Mutations in a nanobody designed against a DUF2325 domain-containing protein

The surface covered by the nanobody spanned parts of the helices, strands and loops of its target, a DUF2325 domain-containing protein from Fusobacteriaceae. All structures and binding outcomes were predicted by computation, and none came from an assay.

Target sequence: MIAIIGGIKGIEREYKNLMDEYNLRCRIYNKTCPSFQKKIKNCEACILFTNTVSHKLSLSCTKICKKNNIKLIRVHSSSLNKLKESLCEICKGCS

Starting nanobody: EVQLVESGGGVVQPGGSLRLSCVASRITGRIFAMAWYRQTPGNQRDWLATITSGGGTNYADSVKGRFTVSRDNAKNTVYLQMNSLRPEDTALYYCRDTLDGYWGQGTLVTVSS

The predicted pose of the binder on its target:
Amino acid sequence: MIAIIGGIKGIEREYKNLMDEYNLRCRIYNKTCPSFQKKIKNCEACILFTNTVSHKLSLSCTKICKKNNIKLIRVHSSSLNKLKESLCEICKGCS
Amino acid sequence: EVQLVESGGGVVQPGGSLRLSCVASRITGRIFAMAWYRQTPGNQRDWLATITSGGGTNYADSVKGRFTVSRDNAKNTVYLQMNSLRPEDTALYYCRDTLDGYWGQGTLVTVSS
């Protein structure tokens, strides 16, 4: 499971559909929630959309990933195209 | 920190098969995506195949249909099944965690009569 932190509200399904093209299951977190650390501490990686997250959420995510040796991928735009570019770099297989 | 160990290389005749293994160790994490590359002397490393943690695969056209990448998540191991090997497949083969960018030492595959 991949944690997606932030992003454009209302396009969560489109993010999930893009991740599904790589057989990657994800959950999207827009806000700090009860047990946030517990929910993401065992994820395989975190994708942090730095332009759409609160500073508090960004710091919380960064701390949790560092403590648990979770790979943190910082993406400076929340567009579907930018996520696709990042996945293409990581997974190869862009059309 | 990821430590990668490739194995399974050897000498094989044209038309033969080999299965390479790549064992990745990490203190607490899982491998997000693993890729296989190969390199001949004096050339750049060529991408061959990638597999994601969920089993999504992509192949370079040069090996599509002959090579199959697979993984065992419980063992943190990725495999490359190489069939119908040709002399042109002779190379040093590497696995790589696509996020960390570290290279292992590789395993040598030689295809010759």

Residues were numbered sequentially along each chain, without an antibody numbering scheme. Each design carried mutations in the nanobody and was compared with the template, the best design up to that point. Mutations were carried forward only when a design became the template.

Design 1. For threonine 52 to glutamate with aspartate 97 to tryptophan, the predicted binding outlook was strongly negative. No reliable complex emerged. Thr52 in CDR2 had hydrogen-bonded to the target's Tyr22 backbone and rested on its Leu24 and Cys91, probably a poor setting for a charge. Asp97 in CDR3 had formed a salt bridge with target Lys71, which tryptophan cannot do.

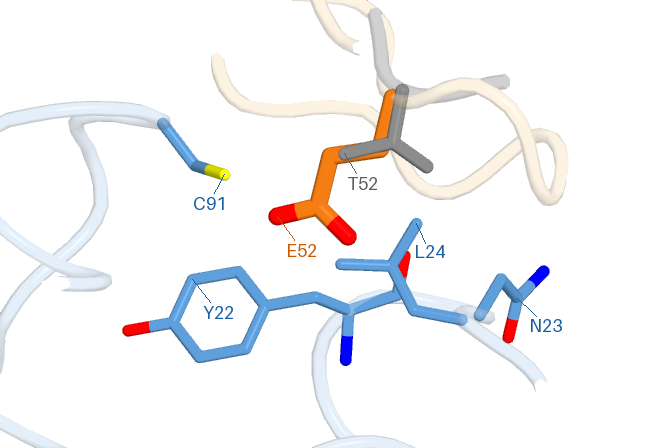
Threonine 52 to glutamate, laid onto the template's pose near target Tyr22, Leu24 and Cys91, with the old side chain gray, the new one orange and target residues blue. Here and below, any dashes link polar atoms that lie close in one sampled model; only those that persist from model to model count as bonds in the text.

Design 2. With arginine 26 to histidine and asparagine 58 to valine, predicted binding came out much stronger than for the template. Arg26 in CDR1 had been near target Lys71, whereas histidine made no lasting contact, plausibly relieving repulsion between positive charges. In CDR2, Asn58 had touched target Lys92 and Gly93, hydrogen-bonding to the Lys92 backbone; valine instead lay against target Tyr22. Either mutation could have contributed, and this design became the template.

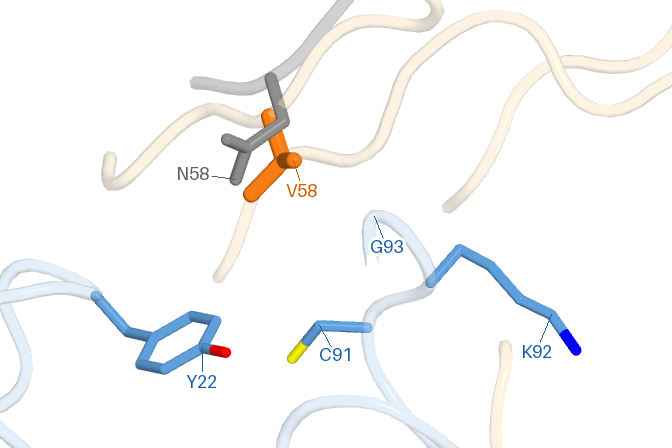
Asparagine 58 to valine, with target Tyr22, Cys91, Lys92 and Gly93.

Design 3. The computed binding call for alanine 33 to valine with leucine 99 to valine was a gain. Ala33 in CDR1 had only grazed target Cys91, while valine reached both Ile90 and Cys91, possibly filling nonpolar space. Val99 in CDR3 kept leucine's contacts with target Lys71, Ile73 and Ile90, and the nanobody's Phe32 shifted from Ile90 to Lys71. This design became the template.

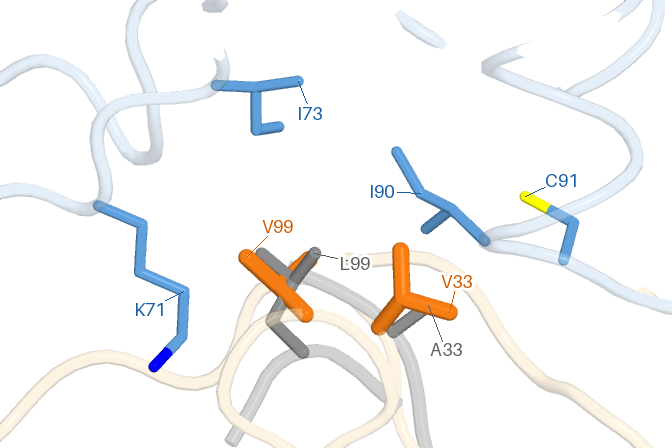
Alanine 33 to valine and leucine 99 to valine, with target Lys71, Ile73, Ile90 and Cys91.

Design 4. The predicted change in binding for glycine 54 to tyrosine with aspartate 100 to asparagine was a large decrease. The nanobody could not be placed with confidence. The Gly54 backbone in CDR2 had hydrogen-bonded to target Asn23, where a ring may not have fitted. Neutral asparagine could not reproduce the salt bridge from Asp100 in CDR3 to target Lys71.

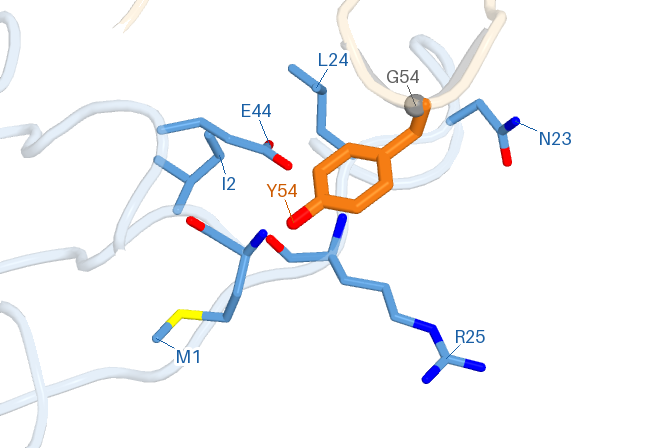
Glycine 54 to tyrosine, laid onto the template's pose near target Asn23, Leu24 and Glu44.

Design 5. Glycine 55 to arginine with aspartate 97 to leucine had a negative predicted outlook. Arginine lost glycine's faint contact with target Asn23, and leucine gave up the salt bridge to target Lys71. New hydrogen bonds from the nanobody's Tyr37 and Gly54 apparently did not compensate.

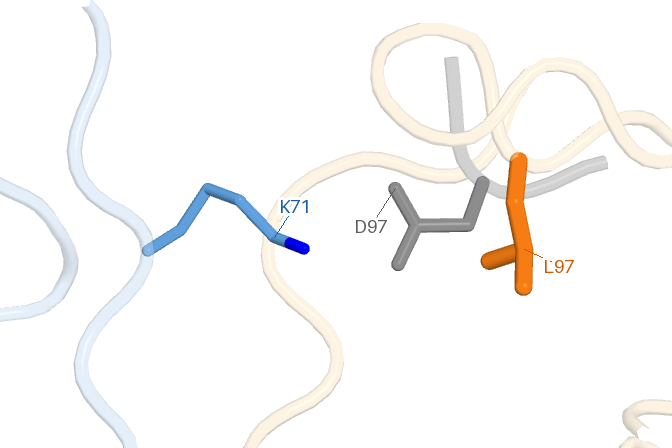
Aspartate 97 to leucine, with target Lys71.

Design 6. With glycine 55 to threonine and glycine 56 to tyrosine, both in CDR2, modelled binding was weaker than for the template. Thr55 still only brushed target Asn23, while Tyr56 settled against target Tyr22 and Asn23, which glycine had scarcely reached. However, Thr52 left target Leu24 and Gly54 lost its bond to Asn23, suggesting that the added side chains displaced the loop.

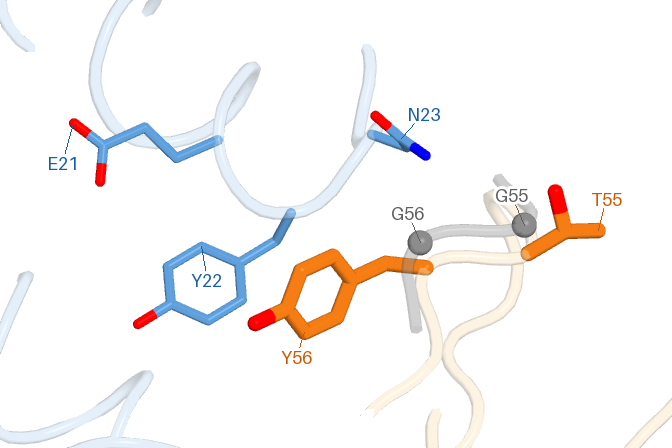
Glycine 55 to threonine and glycine 56 to tyrosine, with target Glu21, Tyr22 and Asn23.

Design 7. The computed call for aspartate 97 to lysine with aspartate 100 to alanine was a heavy loss. The salt bridges to target Lys71 disappeared, and neither replacement held a contact. With both mutations at that lysine, this was the most direct suggestion that it favored acidic partners.

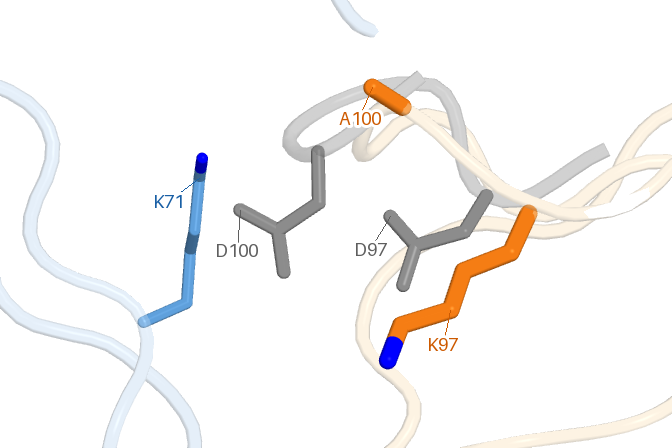
Aspartate 97 to lysine and aspartate 100 to alanine, with target Lys71.

Design 8. For isoleucine 27 to serine with arginine 96 to phenylalanine, predicted binding decreased sharply. Position 27 in CDR1 had no stable target contact before or after. Replacing Arg96 in CDR3 removed a positive charge near target Lys92, but Trp47 in the framework left target Gly93, and Gly54 lost its bond to target Asn23. The contacts did not readily explain so large a drop.

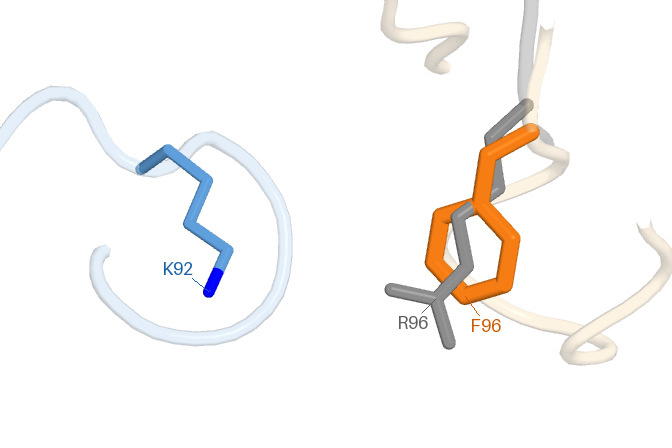
Arginine 96 to phenylalanine, with target Lys92.

Design 9. The predicted outlook for serine 53 to arginine with glycine 55 to threonine was very unfavorable. Ser53 in CDR2 had hydrogen-bonded to target Glu44, which arginine hardly touched despite its opposite charge. Thr55 made no lasting contact, and Thr52 lost its bond to the target's Tyr22 backbone. The loop may have needed small residues to sit close.

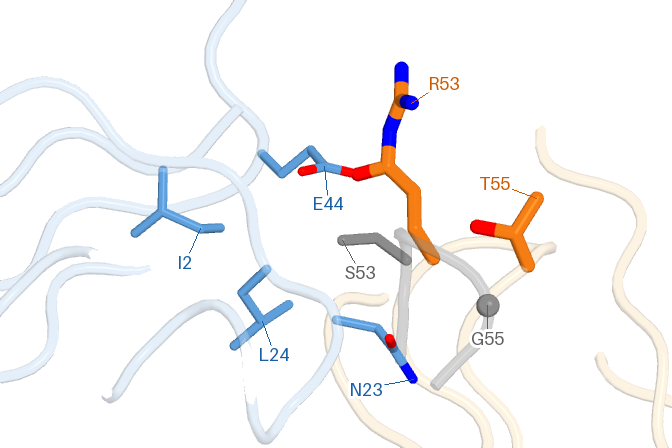
Serine 53 to arginine and glycine 55 to threonine, with target Asn23, Leu24 and Glu44.

Design 10. With threonine 50 to glutamine and valine 99 to tryptophan, predicted binding came out far weaker than for the template. No dependable binding arrangement was found. Thr50 in CDR2 had hydrogen-bonded to the target's Cys91 backbone, and Val99 had sat against its Lys71, Ile73 and Ile90. Either larger replacement could have crowded the interface.

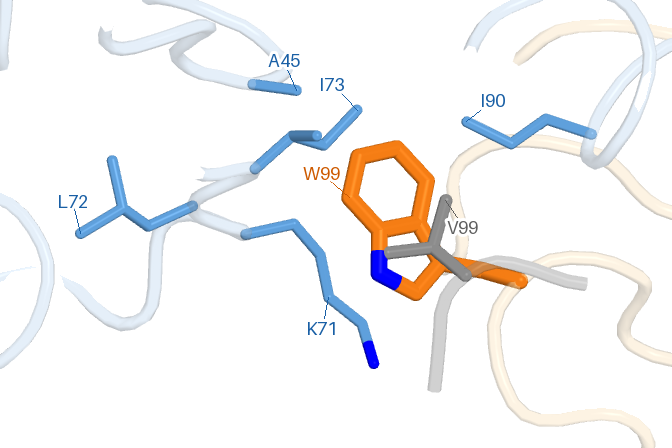
Valine 99 to tryptophan, with target Lys71, Ile73 and Ile90.

Design 11. The modelled call for histidine 26 to arginine with glycine 56 to serine was a large loss. Like histidine, the restored arginine made no stable contact, so renewed repulsion was not evident. Ser56 gained a hydrogen bond to the target's Asn23 backbone, but Thr52 lost its hold on target Tyr22 and Leu24. As in design 6, a side chain at position 56 may have unseated the loop.

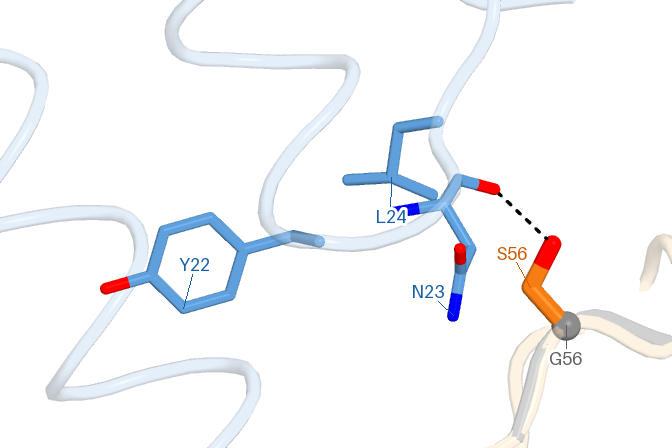
Glycine 56 to serine, with the template laid onto the new pose near target Tyr22, Asn23 and Leu24.

Design 12. Threonine 28 to glutamine with arginine 30 to tyrosine, both in CDR1, gave a large predicted decrease in binding. Gln28 hydrogen-bonded to target Asn69, where threonine had made no lasting contact. Tyr30, however, lost arginine's bond to the target's Asn42 backbone, and Val99 left target Ile73. These losses may have outweighed the new bond.

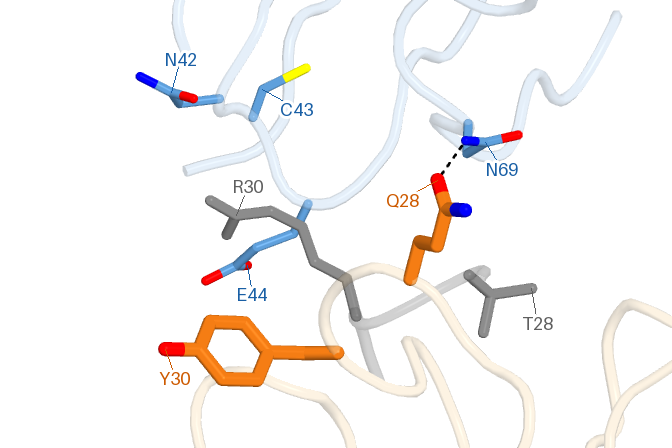
Threonine 28 to glutamine and arginine 30 to tyrosine, with target Asn42, Glu44 and Asn69.

Design 13. For serine 53 to arginine with arginine 96 to phenylalanine, the computed outlook was strongly negative. The complex was too uncertain for contacts to be assigned. The mutations removed the serine bonded to target Glu44 and the charge near target Lys92, and each had already appeared in a poorly ranked design.

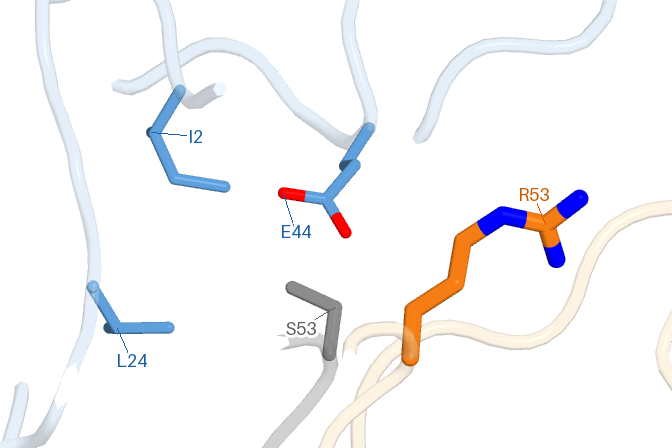
Serine 53 to arginine, with target Ile2, Leu24 and Glu44.

Design 14. With serine 53 to glutamate and aspartate 100 to glutamine, predicted binding was much weaker than for the template. Glu53 bonded to the target's Met1 backbone but put a negative charge beside its Glu44, formerly serine's partner. Gln100 only skimmed target Glu44, Asn69 and Lys71, with no salt bridge. Both changes probably worsened the charge match.

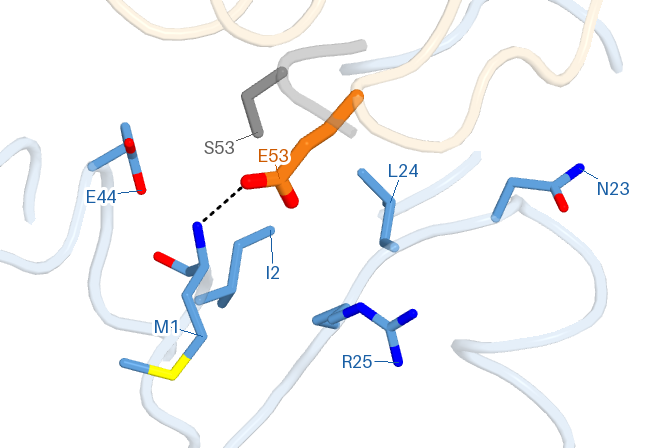
Serine 53 to glutamate, with target Met1, Asn23 and Glu44.

Design 15. The computed call for threonine 28 to tyrosine with threonine 52 to valine was a major loss. Tyr28 gained contact with target Asn69 and Lys71. Val52 stayed on target Leu24 but, lacking a hydroxyl, lost the bond to the Tyr22 backbone, and Gly54 let go of target Asn23. Threonine's shape alone appeared insufficient.

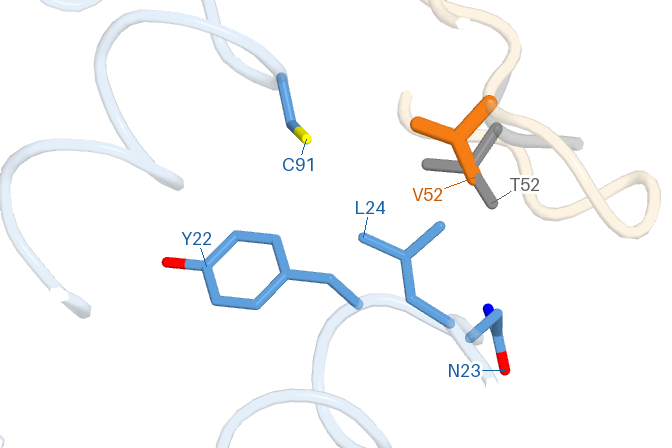
Threonine 52 to valine, with target Tyr22, Asn23, Leu24 and Cys91.

Design 16. The predicted change for glycine 55 to serine with aspartate 97 to glutamine was a steep decrease. Serine, like glycine, only grazed target Asn23. Gln97 lost the salt bridge to target Lys71, and Phe32 also left that lysine, suggesting that polarity could not substitute for negative charge.

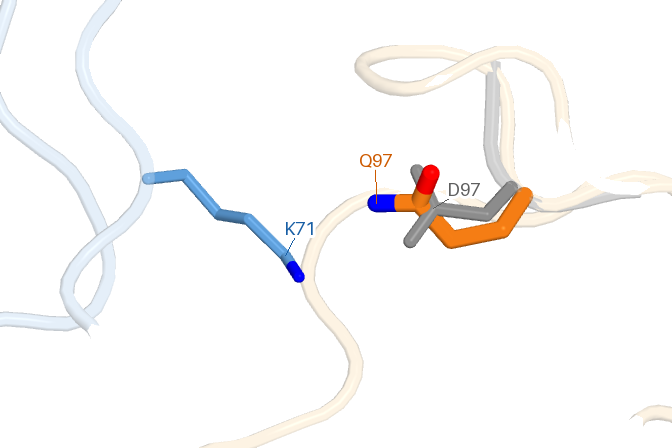
Aspartate 97 to glutamine, with target Lys71.

Design 17. Threonine 28 to leucine with phenylalanine 32 to methionine had a very poor predicted outlook. Position 28 still made no lasting contact. Phe32 in CDR1 had spanned target Ile2, Leu24, Ala45, Lys71 and Ile73, whereas methionine reached only Ile2 and Leu24. The flexible chain probably covered this largely nonpolar patch less well than the ring.

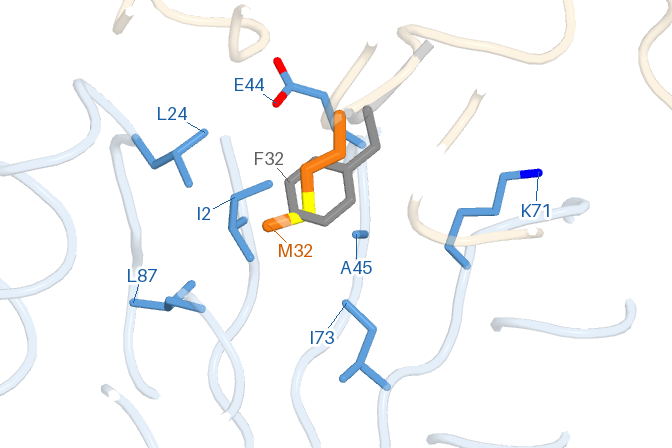
Phenylalanine 32 to methionine, with target Ile2, Leu24, Ala45, Lys71 and Ile73.

Design 18. With threonine 52 to alanine and aspartate 100 to asparagine, modelled binding came out far weaker than for the template. No trustworthy complex was obtained. The mutations removed the hydroxyl facing the target's Tyr22 backbone and a charge paired with its Lys71, and either could have mattered.

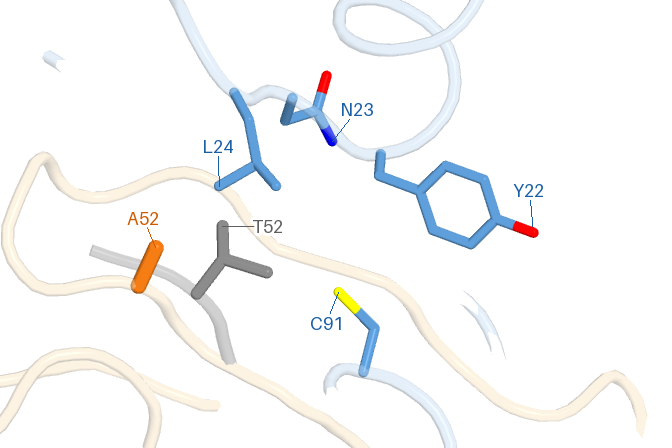
Threonine 52 to alanine, with target Tyr22, Asn23, Leu24 and Cys91.

Design 3 was the best overall, with a confidently modelled interface and much stronger predicted binding than the starting nanobody. It carried His26, Val33, Val58 and Val99, with Val58 now resting on target Gly93.

Final nanobody: EVQLVESGGGVVQPGGSLRLSCVASHITGRIFVMAWYRQTPGNQRDWLATITSGGGTVYADSVKGRFTVSRDNAKNTVYLQMNSLRPEDTALYYCRDTVDGYWGQGTLVTVSS

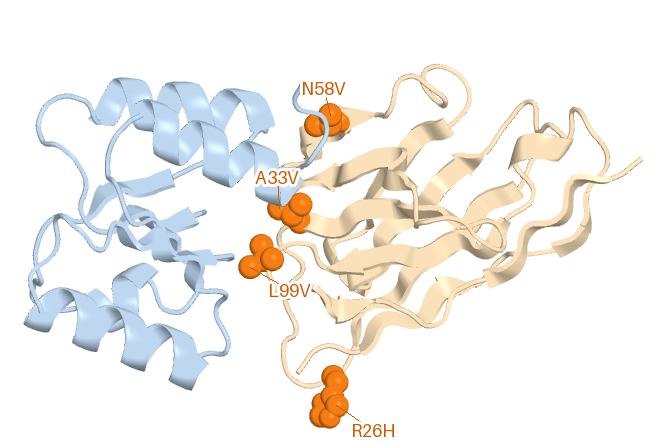
The final complex, with the target pale blue, the nanobody pale orange and side chains that differ from the start as orange spheres.

Because mutations came in pairs, the preferences at single positions remained inferences. The predictions favored an aromatic ring at nanobody position 32, over target Ile2, Leu24, Ala45 and Ile73, and compact nonpolar residues at 33 and 99, around target Ile90. They favored aspartates at 97 and 100, facing target Lys71. Small hydroxyl side chains at 50, 52 and 53 suited the target's Cys91 backbone, Tyr22 backbone and Glu44, respectively. The best design also kept Arg30 and Thr98 bonded to the target's Asn42 and Ile90 backbones, and Trp47 against its Lys92 and Gly93.

The predictions weighed against removing either aspartate, replacing the glycines at 54 to 56, or adding bulk at 50, 53 or 99. Designs that replaced Arg96 also fared poorly, despite its nearness to target Lys92, as did those that gained contacts at 28 or 56 while losing established ones.